The binder covered a largely hydrophobic surface of its target, a bacterial DNA-binding protein of the HU family. This surface ran across two helices and onto the neighbouring strands, with several arginines along its edge. No assay was carried out, so the structures and all changes in binding described here are model predictions.

Target sequence: MVKDDLVNRAVEATGLERWAIRDAVDALLESVGSALERGDRVVLRRFGMFHAAPRRTGVARNPRTNEPVGIPRGRVVRFRPAPGLQSFPGGD

Starting binder, a 90-residue minibinder: SKKRLKEFIDFTDFLIDAIETFIELGEDSGFYKAAFRVFSEALEKFTKDMEKLREFREEMEERENSKDFPEVLLSYMKEFREMLEAELNS

The binder's first helix lay across the target's Ala10, Ala13, Thr14, Leu28, Leu44 and Phe47, and its second helix met the target's Leu16, Ile21 and Ala24. A script chose the mutations, all in the binder, and each mutant was built on and compared with the working design, the best one so far.

## Mutant 1

Lys6→Arg + Glu41→Gln left predicted affinity about the same, and the working design was kept. Position 6, in the first helix, made no lasting target contact with either side chain. In the second helix, Gln41 lay against the target's Leu16 as the glutamate had, suggesting that this contact did not need a negative charge.

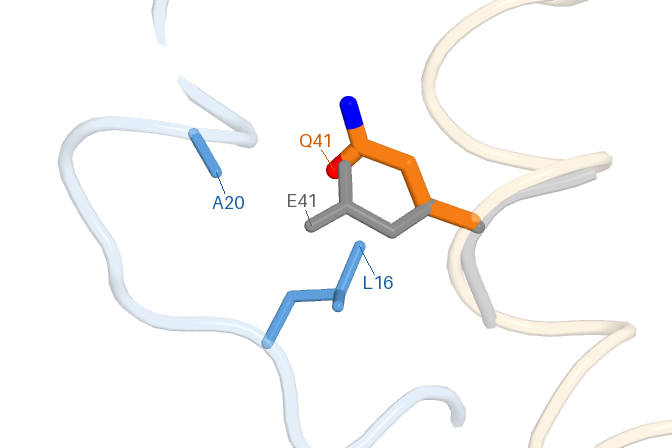
Glu41→Gln beside the target's Leu16 and Ala20, with the old side chain gray, the new one orange and target residues blue. Each close-up shows one of several predicted models, with close polar atoms joined by dashes; the text goes by what most predictions agree on, which may be fewer bonds.

## Mutant 2

With Glu27→Leu + Ala42→Phe, predicted affinity fell, and the pair was dropped. The binder's loop residue Glu27 had formed a salt bridge with the target's Arg38 and hydrogen bonds to Ser34 and the Ala35 backbone. Leucine could make none of these and rested on the target's Ser31. Phe42 kept alanine's target partners, Thr14 and Leu16, but the binder's Phe8 and Phe11 lost contacts nearby, perhaps displaced by the added bulk.

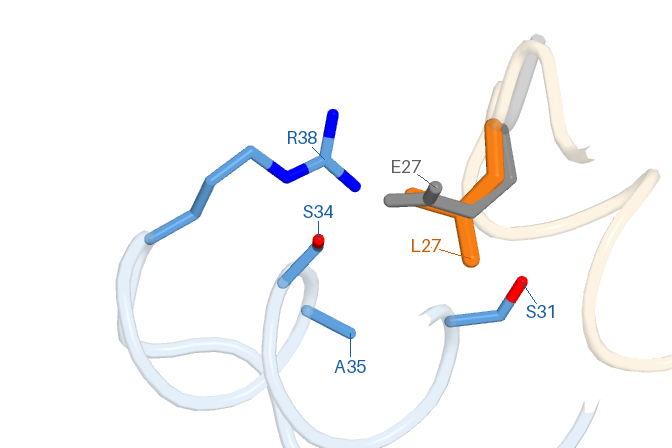
Glu27→Leu with the target's Ser31, Ser34, Ala35 and Arg38.

## Mutant 3

Phe8→Gln + Asp17→Tyr + Phe31→Val sent predicted affinity sharply down and was discarded. No reliable binding pose emerged. Phe8 had covered the target's Thr14, Asp17 had paired with its Arg45, and Phe31 had sat on its Ala27 and Leu28. Removing two aromatic rings probably cost hydrophobic contact, though the three effects could not be separated.

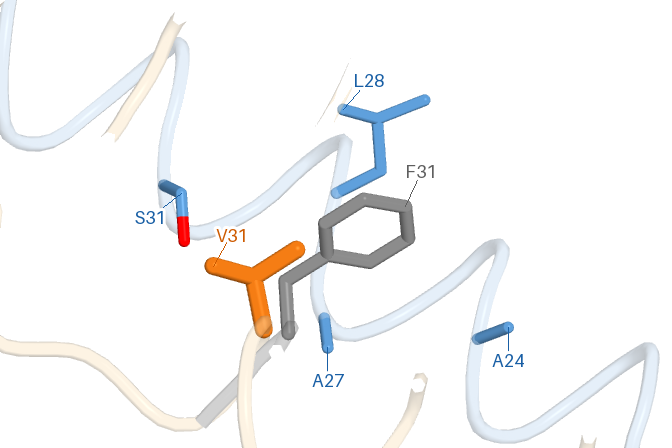
Phe31→Val near the target's Ala24, Ala27, Leu28 and Ser31.

## Mutant 4

Predicted affinity fell steeply for Phe22→His + Arg37→Lys, which was set aside. The complex could not be modelled with confidence. The binder's Arg37 had only grazed the target's Asp23, whereas Phe22 had nestled against the target's Leu28, Ser31 and Val32. A polar histidine on that mostly greasy patch was the likelier cause.

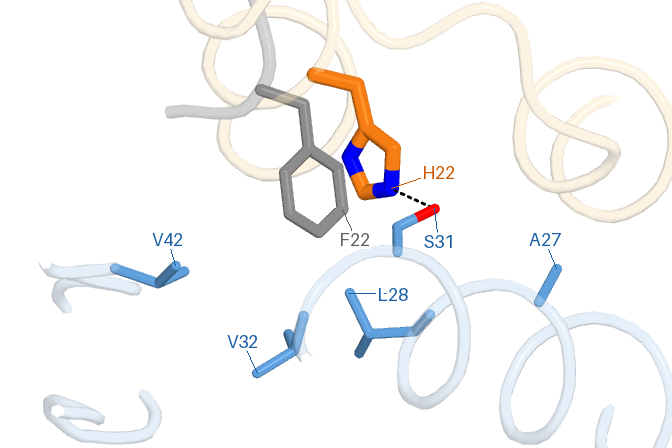
Phe22→His among the target's Ala27, Leu28, Ser31, Val32 and Val42.

## Mutant 5

Glu7→Trp + Asp17→Met + Thr21→Tyr brought a large fall in predicted affinity and was not kept. All three lay in the first helix: Glu7 near the target's like-charged Glu12, Asp17 paired with its Arg45, and Thr21 against its Leu44. The larger replacements may have crowded the interface, but there was no dependable pose to check.

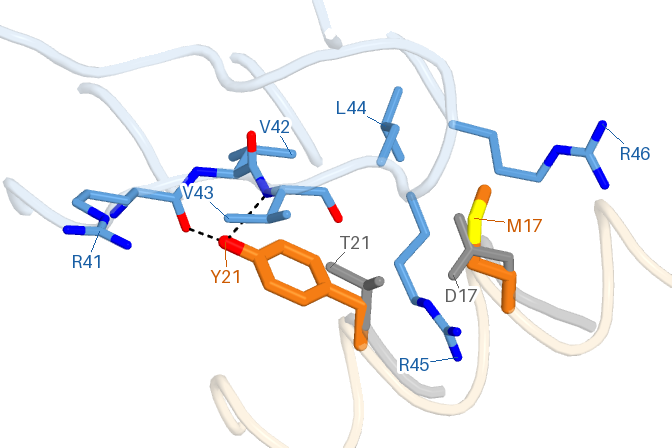
Thr21→Tyr and Asp17→Met along the target's Arg41 to Arg46.

## Mutant 6

For Phe8→Tyr + Thr21→Phe, predicted affinity dropped far below that of the working design, which stayed in place. The binding pose was uncertain. One mutation added a hydroxyl to the ring that had touched the target's Thr14, and the other put a ring where threonine had met the target's Leu44. Together with mutant 5, this hinted at little room beside the target's strand.

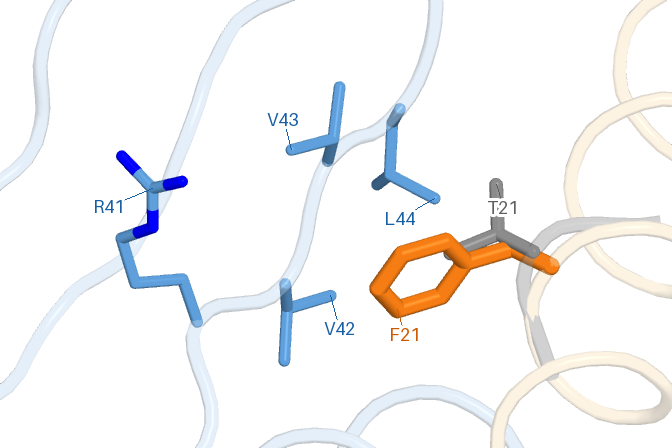
Thr21→Phe beside the target's Arg41, Val42, Val43 and Leu44.

## Mutant 7

Glu7→His + Val38→Met + Lys45→Glu lowered predicted affinity greatly and was rejected. His7 removed a like-charge pairing with the target's Glu12, and Met38 reached the target's Ala20 and Ala24 as well as valine's partners, Leu16 and Ile21. However, Glu45 lost lysine's hydrogen bond to the target's Gly15 backbone, and the binder's Phe8 and Phe11 lost contacts with the target's Thr14, Ala10 and Ala13. Extra packing under the second helix may have come at the expense of the first.

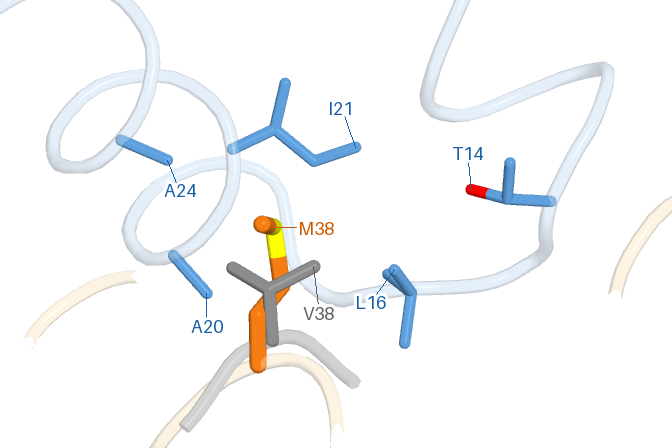
Val38→Met with the target's Thr14, Leu16, Ala20, Ile21 and Ala24.

## Mutant 8

Predicted affinity rose with Lys6→Arg + Asp17→Ala + Phe46→His, and this became the working design. Position 17 gave up its salt bridge to the target's Arg45, and the alanine settled against the target's Leu44 and Phe47. A small nonpolar group plausibly suited those residues better than a carboxylate, which is costly to bury. Arg6 remained clear of the target and His46 only brushed its Ala13, making Ala17 the likeliest contributor, though it was never tested alone. The rise came despite the binder's Phe8 leaving the target's Thr14, and its Leu25 and Glu27 losing hydrogen bonds.

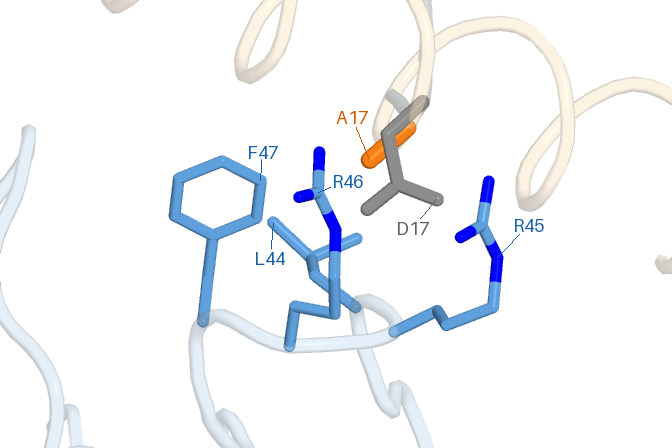
Asp17→Ala near the target's Leu44, Arg45, Arg46 and Phe47.

## Mutant 9

Glu7→Arg + Leu25→Phe + Glu27→Asn caused a steep fall in predicted affinity and was abandoned. No trustworthy pose was found. Glu7 had been marginal to the interface, but Leu25 had leaned on the target's Asp40 and Glu27 had paired with its Arg38. Asparagine is shorter and uncharged, so losing that salt bridge may have contributed, as in mutant 2.

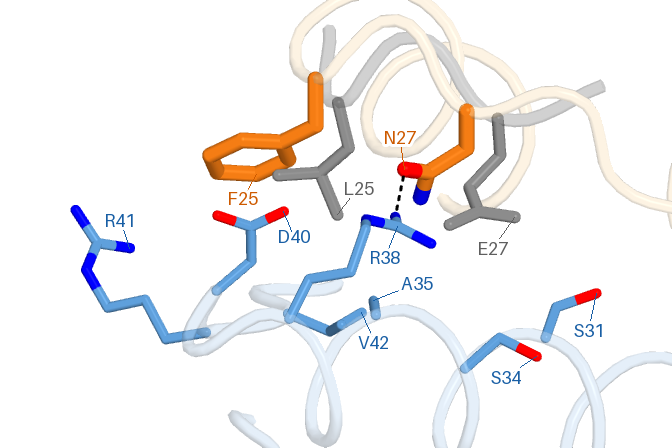
Leu25→Phe and Glu27→Asn with the target's Ser34, Ala35, Arg38, Asp40 and Val42.

## Mutant 10

After Phe11→Gly + Val38→Ile, predicted affinity was far lower, and neither mutation was retained. The model could not place the binder reliably. Phe11 had spanned the target's Ala10, Ala13, Thr14 and Phe88, and glycine both removed that ring and tends to weaken helices. Isoleucine, next to the target's Leu16 and Ile21, seemed the milder change.

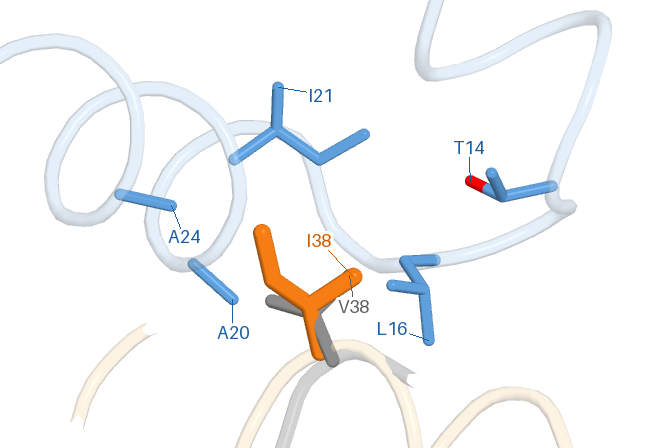
Val38→Ile near the target's Thr14, Leu16, Ala20, Ile21 and Ala24.

## Mutant 11

Arg4→Glu + Leu25→Lys cut predicted affinity heavily, leaving the working design unchanged. Arg4 had lightly touched the target's Glu12, where glutamate could be repelled. Lys25 might have paired with the target's Asp40, but it also brought positive charge near the target's Arg38. With no convincing pose, these explanations remained tentative.

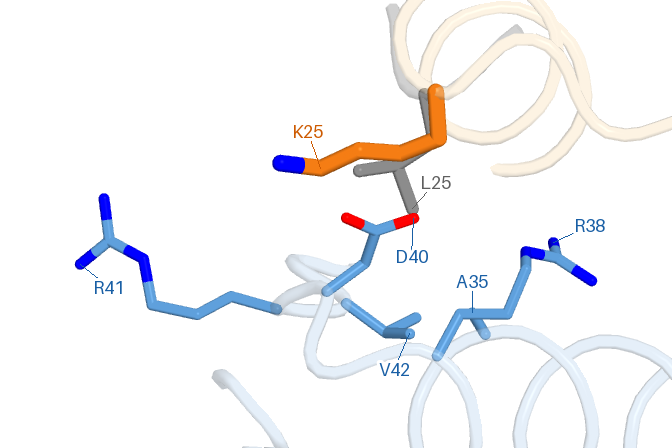
Leu25→Lys with the target's Ala35, Arg38, Asp40, Arg41 and Val42.

## Mutant 12

A large fall in predicted affinity followed Arg4→Lys + Phe11→Leu + Phe22→Gly, and the mutant was discarded. Its pose was unresolved. Lysine preserved the charge at a peripheral position, so the lost rings were the more probable cause: Phe11 had covered the target's surface around Ala13, and Phe22 the patch around Leu28.

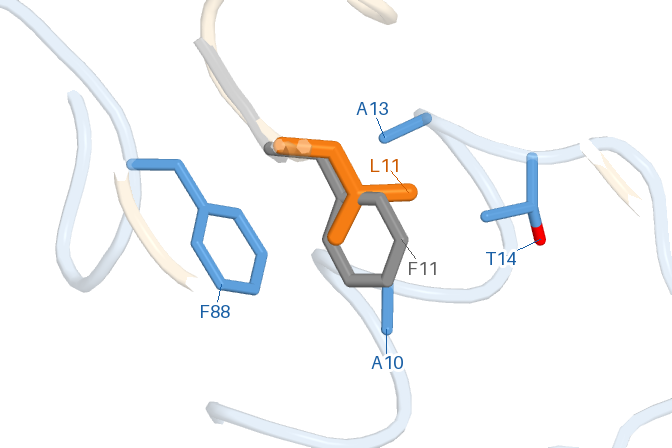
Phe11→Leu, laid onto the working design's pose, with the target's Ala10, Ala13, Thr14 and Phe88.

## Mutant 13

Arg4→Gln + Phe22→Ile + Glu41→Lys also drove predicted affinity far down and was not adopted. Again no pose was credible. Isoleucine kept position 22 hydrophobic, but its branched shape may not have matched the ring's fit on the target's Leu28, Ser31 and Val32. The charge changes near the target's Glu12 and Leu16 could also have mattered.

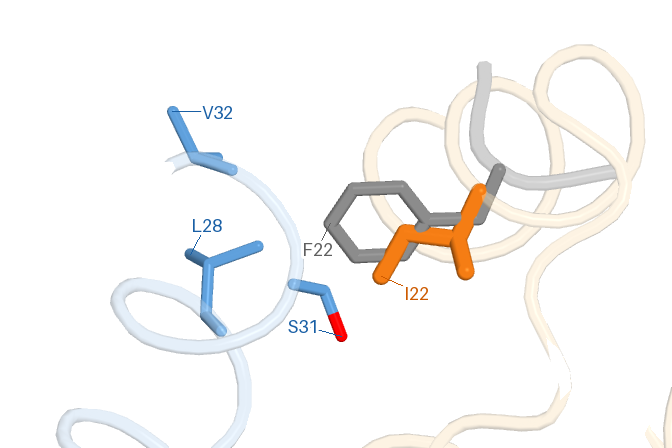
Phe22→Ile against the target's Leu28, Ser31 and Val32.

## Mutant 14

With Asp10→Pro + Ala18→Ser + Val38→Leu, predicted affinity fell markedly, and the set was dropped. Leu38 added contacts with the target's Ala20 and Ala24, while Ser18, like alanine, only skimmed its Leu28 and Leu44. Pro10 lost aspartate's slight contact with the target's Phe47 and Phe88, and the binder's Ala17 and Phe14 respectively came away from those same residues. Proline, which lacks a backbone NH, may have distorted the first helix.

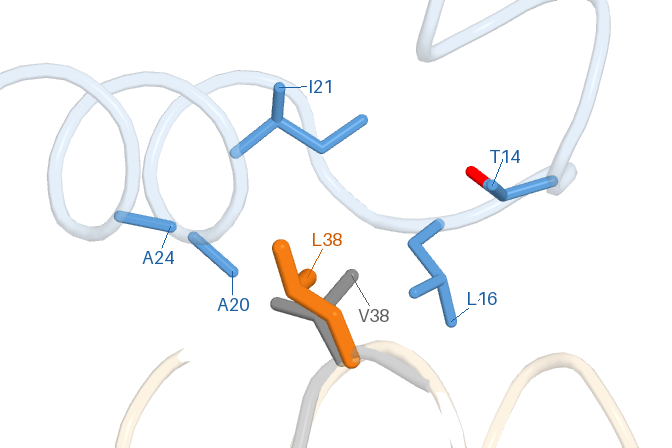
Val38→Leu with the target's Thr14, Leu16, Ala20, Ile21 and Ala24.

## Mutant 15

Glu41→Lys + Lys45→Leu produced a large drop in predicted affinity and was passed over. Lys41 kept only faint contact with the target's Leu16, and Leu45 could not replace lysine's hydrogen bond to the target's Gly15 backbone. The binder's Phe11 also left the target's Ala10 and Ala13, and its Asp13 lost a salt bridge to the target's Arg46. New contacts elsewhere, including a salt bridge from the binder's Arg37 to the target's Asp23, apparently did not compensate.

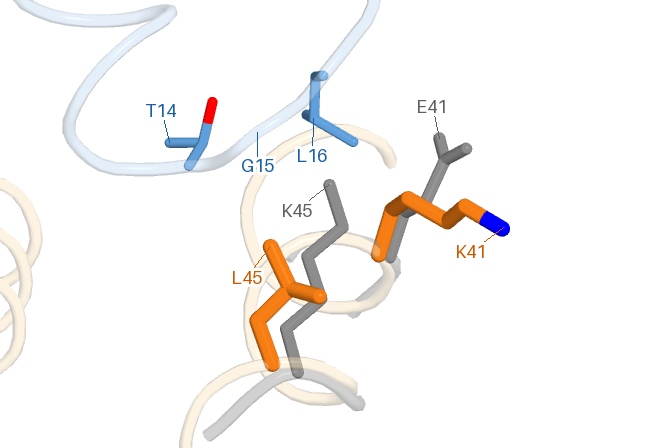
Lys45→Leu and Glu41→Lys beside the target's Thr14, Gly15 and Leu16.

## Mutant 16

Asp10→Glu + Met77→Leu raised predicted affinity and became the working design. Asp10 had only skirted the target's Phe47 and Phe88, whereas the longer glutamate reached its Arg46 and formed a salt bridge. That was the most visible explanation, although position 77, away from the target in the fourth helix, could have acted through the fold. The binder's Phe31 gained contact with the target's Ala24, while Val38 left the target's Leu16 and Lys45 lost its hydrogen bond, so that bond appeared dispensable.

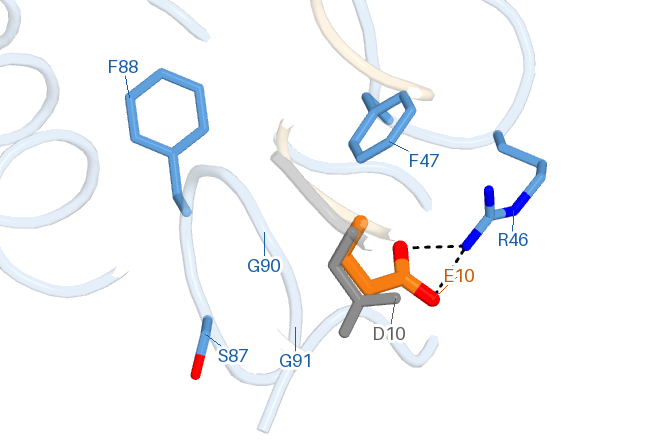
Asp10→Glu near the target's Arg46, Phe47, Ser87 and Phe88.

## Mutant 17

Predicted affinity fell sharply with Lys3→Arg + Ala18→Val, and the working design was retained. Position 3 had no sustained target contact either way. Val18 touched the target's Leu28 in addition to Leu44, but the binder's Ala17 left Leu44 and its Asp13 left the target's Phe47. The branched side chain may have propped the helix off this surface.

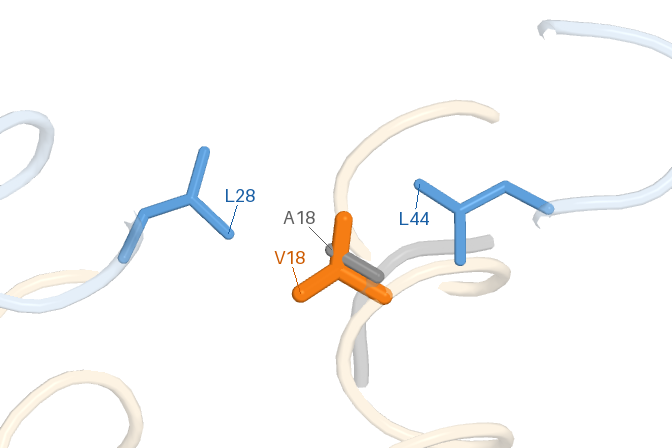
Ala18→Val with the target's Leu28 and Leu44.

## Final design

The best design was mutant 16, which carried Lys6→Arg + Asp10→Glu + Asp17→Ala + Phe46→His + Met77→Leu. Its predicted affinity was higher than the starting binder's, and its interface was modelled with confidence.

Final sequence: SKKRLREFIEFTDFLIAAIETFIELGEDSGFYKAAFRVFSEALEKHTKDMEKLREFREEMEERENSKDFPEVLLSYLKEFREMLEAELNS

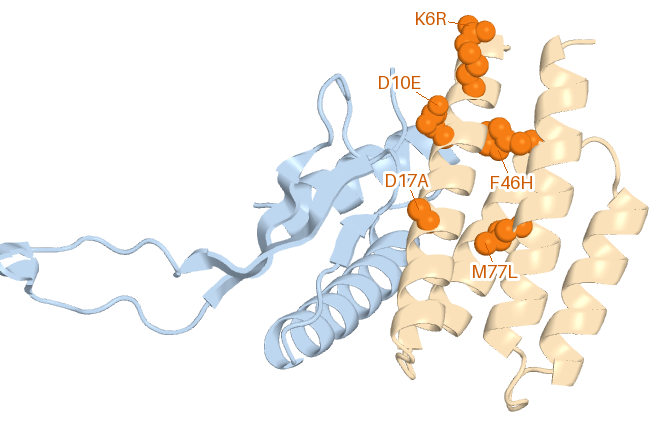
The final complex, with the target pale blue, the binder pale orange and side chains that differ from the start as orange spheres.

## What the target wanted

The predictions favored a hydrophobic core of binder phenylalanines: Phe11 on the target's Ala10, Ala13 and Thr14, Phe14 on Leu28, Leu44 and Phe47, Phe22 on Leu28, Ser31 and Val32, and Phe31 on Ala24, Ala27 and Leu28. Between the rings they favored small side chains, with the binder's Ala17, Ala18 and Thr21 against the target's Leu44, and its Val38 and Ala42 near the target's Ile21 and Leu16. At the rim they favored acids that could reach target arginines, Glu10 and Asp13 for Arg46 and Glu27 for Arg38.

Changes to avoid, by the same predictions, were replacing the core rings, enlarging the small residues, removing the charge at binder position 27, and putting glycine or proline in the first helix. Extra contacts from a bigger side chain repeatedly accompanied lower predicted affinity. Because every mutant combined mutations, these preferences remained inferences about the individual positions.